# Designing a minibinder for a PPOX class probable F420-dependent enzyme

The target is a PPOX class probable F420-dependent enzyme from Actinomycetes.

Target sequence: MTEYGPGQGPGPKPIGEDDLSRLLGEQQFGVLATTRKSGHPHVSTVIYTWDPDERVVRISTTADRAKVKQLRRDPRAALHASGAGHLSFAVAEGAAELSGVSEEPGDATGRELLAMTPGFDDPADERAFLEQMVKDRRLVIRLRVARLYGTVLAD

Starting binder: MSEIEKLILKVQQRMKEVKEKRRNGKDDEETRKYMTSLESLLRALFAVQDSDNKERIKRAIKMIKDIFDNSTEEEMERKVKIAAWLVF

Predicted structure:
């Protein structure tokens, strides 16, 4: 029996935000929208992780990709991820930060990249992964999420 | 047609076969995981098509083809997840 007046008292929780966060965490691939120099939208398929506590989407990429140059100029971005069956989706909208490029196997960037994976049972595979991150000149895009929106099917 | 387009078609055809199994009463956890893995391979192939880097494209195609041709349904989920982090 709680009543709310217009602009008074506690506002309702955003409907579906917990469901949107769960959807985002269940997916591994999404479409990242960035802005070309011209202002025209650019989209690319990415693999990502979602940290619901920090509200950060992390994306692995190489320093030579167009999205990296675009985000250095204009950090605004959004990630779209579809649920199974194409009836649900979530969009994570915010501003991107870029890590440094991984320059030595096992440096901070390499460890952040490794933490995004399921991990490796064999230490030799882990070392090879970390060496490949340097060779590829990989970095992490950290999308600081300001808004989640989308459509999630009820039970 | 290009090598990547041929592989996309092969993945799509196998997805159709898995969908038919599910309609015919084989809709279990293993089949659902396998379909999810096939969807992930397809997404990786589409991402490769958008790349300008010929060497990355070649490496990604070989890796994805090996996973598609040589992995059991049980193995595929982990292999695809790891490979995707090397491809993108």
């Amino acid at each position: 029996m709680t009543e709310y007046g217009p602009g008074q008292g506690p506002g309702p929780k955003p409907i579906g935000e917990d469901d949107l966060s769960r959807l985002l965490g269940e997916q591994q691939f999404g479409v990242l929208a960035t802005t070309r120099k011209s202002g025209h939208p650019h989209v690319s398929t990415v693999i990502y992780t979602w940290d619901p506590d920090e509200r950060v989407v992390r994306i692995s990429t190489t320093a030579d990709r167009a999205k990296v140059k675009q985000l250095r100029r204009d950090p605004r971005a959004a990630l779209h991820a579809s649920g199974a069956g194409h009836l649900s989706f979530a969009v994570a909208e915010g501003a991107a930060e870029l890590s440094g490029v991984s320059e030595e196997p096992g440096d901070a960037t390499g460890r952040e990249l490794l933490a995004m994976t399921p991990g490796f049972d064999d230490p030799a595979d882990e070392r090879a992964f970390l060496e490949q991150m340097v060779k590829d000149r990989r970095l992490v895009i950290r999308l600081r999420v300001a808004r989640l929106y989308g459509t999630v099917l009820a039970d | 047609m290009s090598e990547i387009e041929k592989l996309i078609l092969k993945v799509q055809q196998r997805m159709k076969e898995v969908k038919e199994k599910r309609r015919n009463g084989k809709d279990d956890e293993e089949t659902r995981k396998y379909m999810t893995s096939l969807e992930s391979l397809l997404r990786a192939l589409f991402a490769v098509q958008d790349s300008d880097n010929k060497e990355r494209i070649k490496r990604a195609i070989k890796m994805i083809k090996d996973i598609f041709d040589n992995s059991t349904e049980e193995e595929m989920e982990r292999k695809v997840k790891i490979a995707a982090w090397l491809v993108f």

Every structure and effect on binding described here is computed, not measured.

## Helix 4 and its neighbouring helices

Q: What does V87L do in the binder's helix 4?

A: Predicted binding is essentially unchanged. Leucine lengthens the hydrophobic side chain, but neither this variant nor the starting design docks reliably, so no contacts can be compared. The start remains the running best.

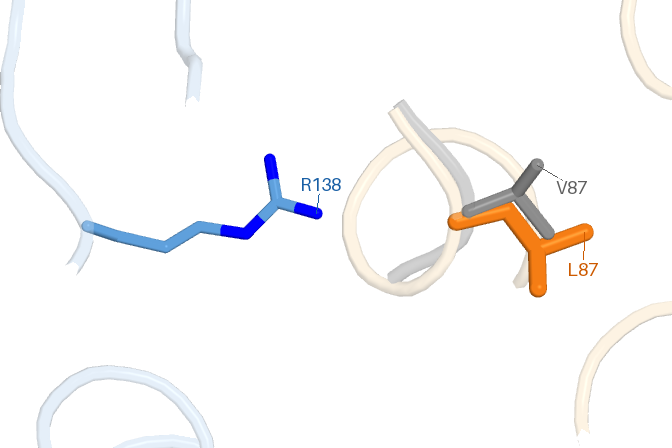
V87L near target Arg138, with the old side chain gray, the new one orange and target residues blue. Each close-up shows one of several predicted models, with close polar atoms joined by dashes; the text counts only contacts that most of the models share.

Q: What about V87L together with R56Q in helix 3?

A: Again, predicted binding is about the same. Glutamine removes a positive charge while staying polar, but the binder's placement is still uncertain.

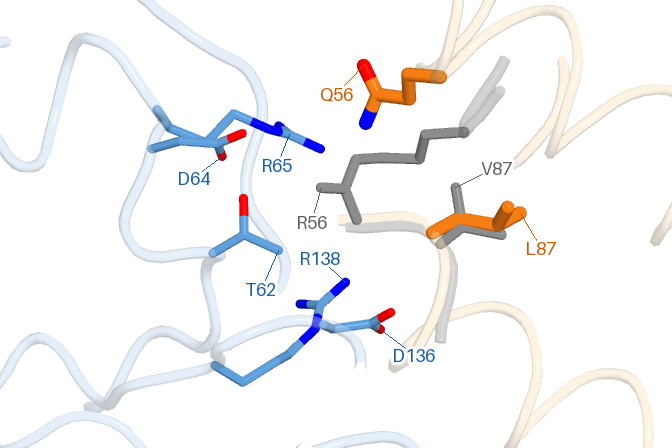
R56Q and V87L with target Asp64, Arg65, Asp136 and Arg138.

Q: How do R43E in helix 2 and I82V in helix 4 fare?

A: They leave predicted binding much as it is. One reverses a charge and the other trims a hydrophobic side chain, without giving the binder a settled position.

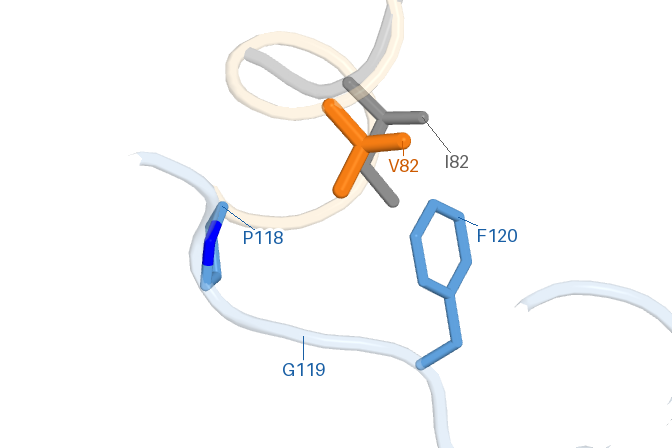
I82V beside target Pro118, Gly119 and Phe120.

## The binder's C-terminal end

Q: What happens with K81L, A84L, V87W and F88H?

A: Predicted binding is reduced. Helix 4 becomes more hydrophobic, while the terminal residue, just beyond the helix, takes a more polar ring. With no dependable model of the complex, contacts cannot explain the decline.

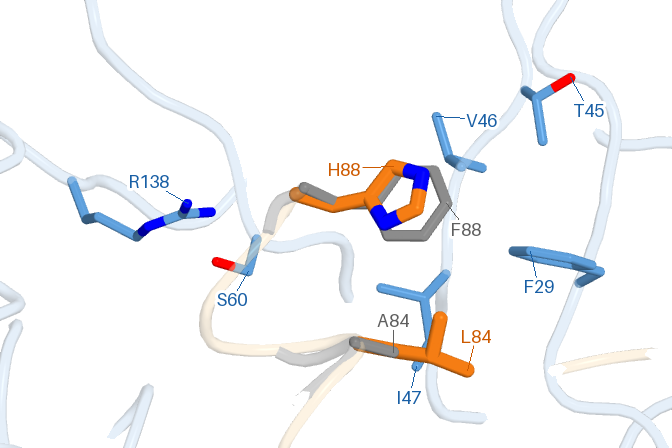
F88H and A84L with target Phe29, Thr45, Ile47 and Arg138.

Q: What is the effect of R56W, L86E, V87Y and F88T?

A: This variant has weaker predicted binding. It adds aromatic rings at 56 and 87 but makes the hydrophobic positions 86 and 88 acidic and polar, respectively. Docking stays uncertain, and no single substitution can be blamed.

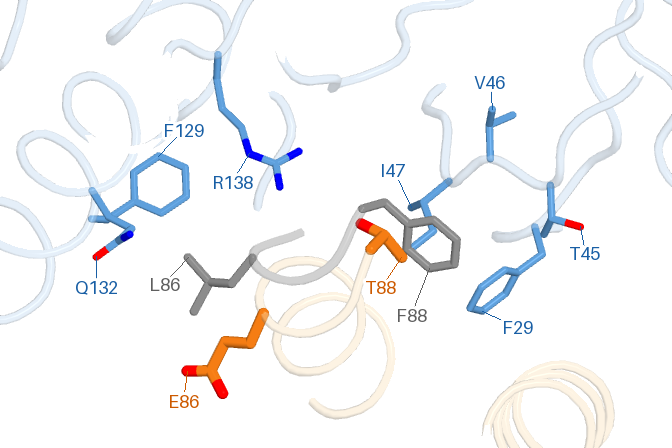
F88T and L86E with target Phe29, Ile47, Phe129 and Gln132.

Q: How does the binder respond to R56N, K81R, A84E and F88K?

A: Its predicted binding is reduced. Binder Ala84 and Phe88 give way to charged residues, which are generally costly to bury, though no trustworthy contacts confirm that explanation.

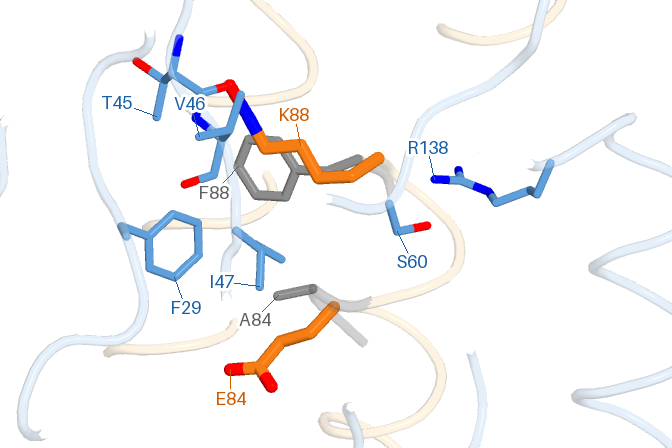
F88K and A84E with target Phe29, Thr45, Ile47 and Arg138.

Q: What comes of S40H, R78L, W85L and F88P?

A: Weaker predicted binding results. Helix 2 gains a histidine, helix 4 loses a charge and a large ring, and proline stiffens the terminus. The binding arrangement remains unresolved, as does the cause.

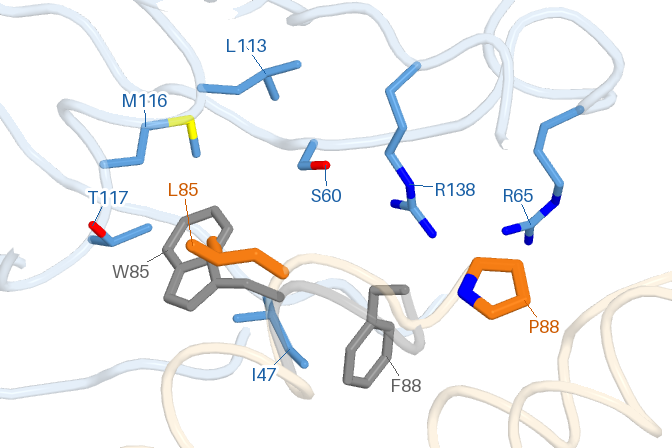
W85L and F88P with target Ile47, Met116, Thr117 and Arg138.

Q: What do R59H, K81Q, I82M and L86I do?

A: Predicted binding is roughly unchanged. Positive charge is reduced in helices 3 and 4, while positions 82 and 86 stay hydrophobic. No clear docking emerges.

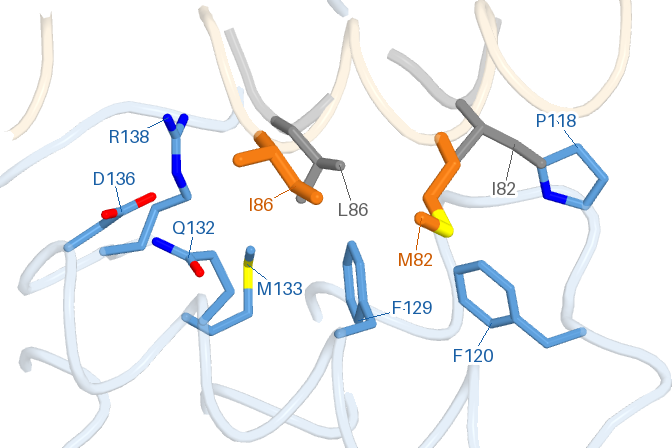
L86I and I82M with target Pro118, Phe120, Phe129 and Gln132.

Q: What about S40M, W85L, V87D and F88H?

A: Predicted binding is weaker, and the start is still the running best. There are no reliable contacts to consult. However, every weaker variant so far replaces binder Phe88 with a polar residue or proline, hinting that its hydrophobic bulk is useful.

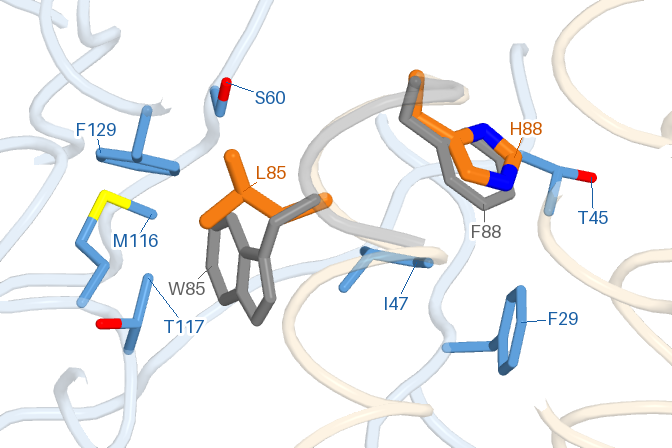
W85L and F88H with target Phe29, Ile47, Met116 and Phe129.

## Along helix 4 and the adjoining positions

Q: What does K81N do by itself?

A: Predicted binding is improved, and this variant becomes the running best. The binder now takes a well-defined position, with its Asn81 against Pro118 in a target loop. A compact, neutral amide may suit this spot better than a long, charged lysine. Removing charge is probably not the whole story, since leucine and glutamine here bring no gain in the earlier combinations.

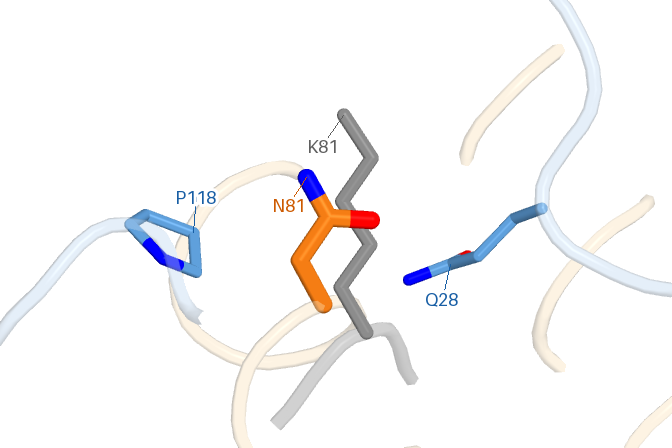
K81N with target Gln28 and Pro118.

Q: What happens when S40Q and L86M are added?

A: Predicted binding is about the same, so neither is kept. Binder Gln40 only grazes target Gln28 and Phe29, as the serine does. Binder Met86 takes over the leucine's packing against Phe129 and Gln132 on a target helix, suggesting that either hydrophobic chain fits. A new salt bridge from binder Arg56 to target Asp64 brings no evident net gain.

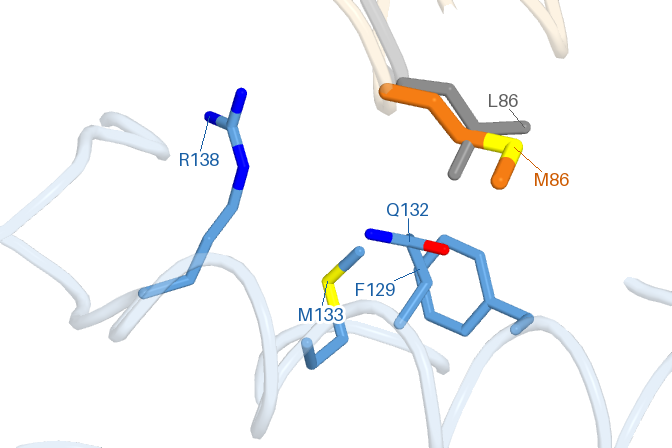
L86M with target Phe129, Gln132, Met133 and Arg138.

Q: How does F88W alone fare?

A: It reduces predicted binding and is discarded. Binder Phe88 rests on the target's strand residues Phe29, Thr45 and Ile47, and forms a backbone hydrogen bond with target Arg138. With tryptophan, the binder can no longer be placed reliably. The larger double ring may not fit this patch.

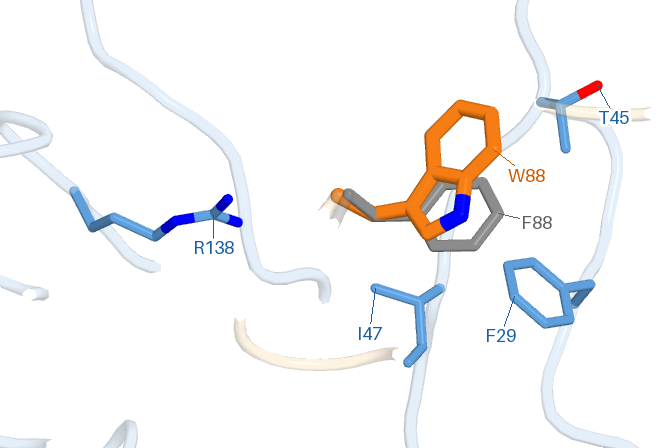
F88W with target Phe29, Thr45, Ile47 and Arg138.

Q: What is the result of R78L with N81S?

A: Predicted binding is weaker, so the running best stands. Binder Arg78 hydrogen-bonds to the backbone of target Gly119 and forms a salt bridge with target Asp121, while binder Asn81 lies against target Pro118. Leucine's side chain can make neither polar interaction, and serine offers less packing surface. The docking becomes uncertain, plausibly because the hold on this loop loosens, though the two effects cannot be separated.

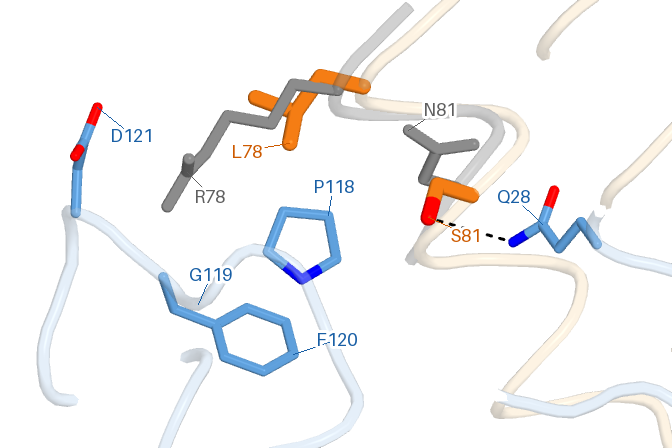
R78L and N81S with target Gln28, Pro118, Gly119 and Asp121.

Q: What about R59Y, R78L, L86G and F88Y?

A: Predicted binding is far weaker, and the variant is dropped. In the running best, binder Arg59 touches target Gln132 and pairs with target Asp136, despite lying near the like-charged target Arg138. Tyrosine cannot keep that salt bridge, and leucine at 78 cannot keep the one to target Asp121.

Glycine at 86 removes the side chain that meets target Phe129 and Gln132, and tends to destabilize helices. Tyrosine at 88 adds a hydroxyl to a ring that sits on a largely hydrophobic patch. Any of these could explain why the modelled complex loses its definition.

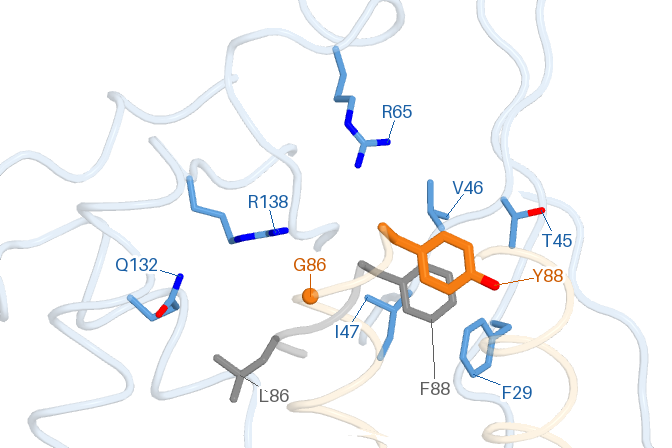
F88Y and L86G with target Phe29, Ile47, Gln132 and Arg138.

## Helix 2 and the rest of the bundle

Q: What do A44I in helix 2 and F88L at the terminus do?

A: Predicted binding is much stronger, and both join the running best. Binder Ala44 makes no lasting contact, whereas Ile44 reaches target Phe29. Binder Leu88 keeps the packing on target Phe29 and Ile47, gives up Thr45, and switches its backbone hydrogen bond from target Arg138 to Arg65.

Binder Ser40 now also packs against target Phe29, and binder Ala47 against target Thr45. The longer side chain at 44 and the smaller one at 88 may together seat helix 2 more snugly, but neither is tested alone.

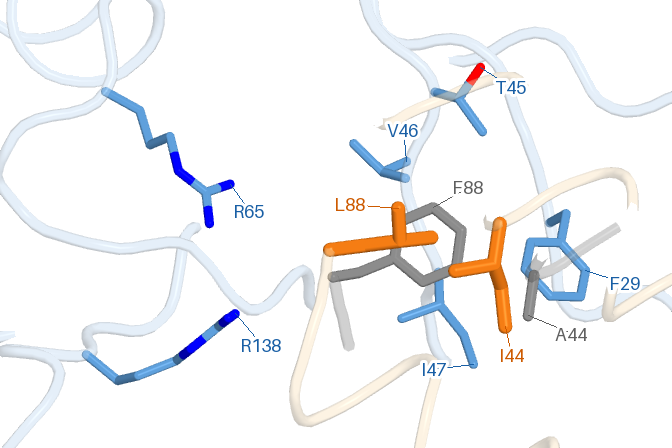
F88L and A44I with target Phe29, Thr45, Ile47 and Arg65.

Q: What follows from R43T, K58D, R78K and W85H?

A: Predicted binding is improved, and all four enter the running best. Binder Thr43 keeps the arginine's contact with target Phe29, while position 58 in helix 3 stays off the interface. Binder Lys78 preserves the hydrogen bond to the target's Gly119 backbone and adds packing on Pro118.

Binder His85 retains the tryptophan's contacts with target Ile47, Met116 and Thr117, and leaves Tyr48, Thr49 and Ser60. It gains target Phe129 and a backbone hydrogen bond with Arg138, a bond that binder Leu86 loses. Binder Ile82 also leaves target Pro118, and binder Leu88 leaves target Ile47. The smaller ring may let helix 4 resettle, though the gain can be credited only to the whole set.

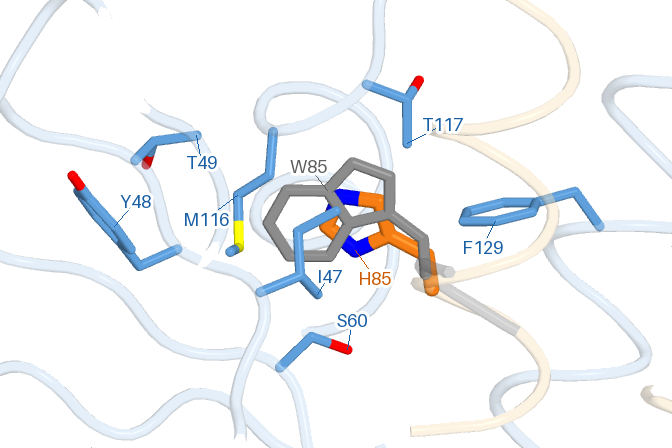
W85H with target Ile47, Tyr48, Met116, Thr117 and Phe129.

Q: What is the effect of K10R in helix 1 and N53D in a binder loop?

A: Predicted binding is essentially unchanged, and neither is kept. One preserves a positive charge and the other adds a negative one, but neither position holds a steady contact with the target, before or after.

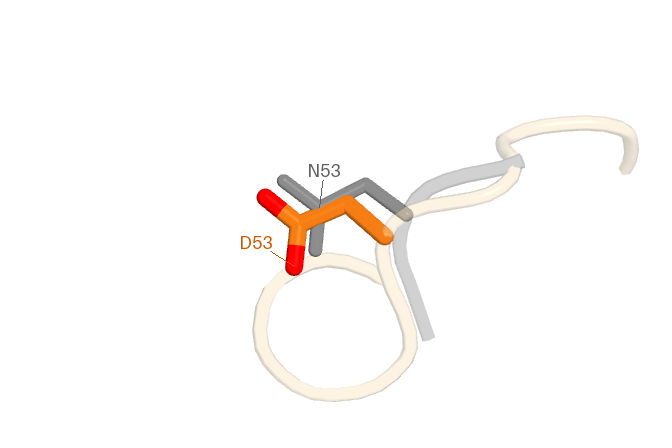
N53D, with no target residue close enough to be drawn.

## What this target wants from a binder

The best design overall carries R43T, A44I, K58D, R78K, K81N, W85H and F88L. It docks in a well-defined way, with far stronger predicted binding than the start.

Final binder: MSEIEKLILKVQQRMKEVKEKRRNGKDDEETRKYMTSLESLLTILFAVQDSDNKERIDRAIKMIKDIFDNSTEEEMEKKVNIAAHLVL

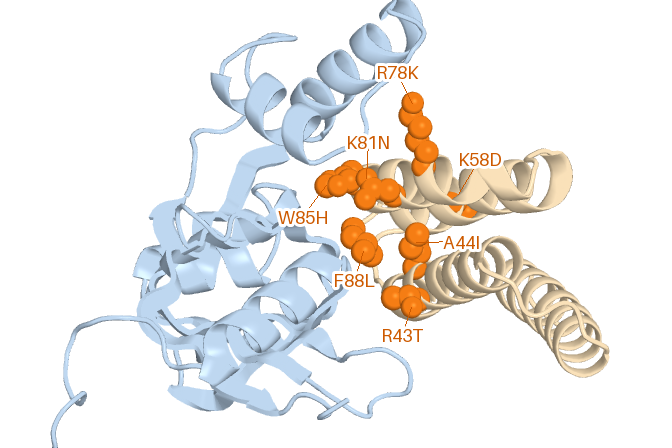
The final complex, with the target pale blue, the binder pale orange and side chains that differ from the start as orange spheres.

The predictions favor surrounding target Phe29 with small or aliphatic side chains: binder Ser40, Thr43, Ile44, Ala84 and Leu88. Nearby, binder Ala47 covers target Thr45, and the modest ring of binder His85 spans target Ile47, Met116, Thr117 and Phe129.

At the target's Pro118 loop, they favor a long, basic hydrogen-bond donor at binder position 78 and asparagine at 81, which also hydrogen-bonds to target Gln28 in the final model. Hydrophobic side chains suit binder position 82, against target Phe120, and 86, against target Phe129 and Gln132. Binder Arg59 supplies a salt bridge to target Asp136.

The clearest thing to avoid is tryptophan at binder position 88. Polar residues or proline there, leucine at 78, and glycine or glutamate at 86 also accompany weaker predicted binding, but only in combinations, so those warnings are less certain.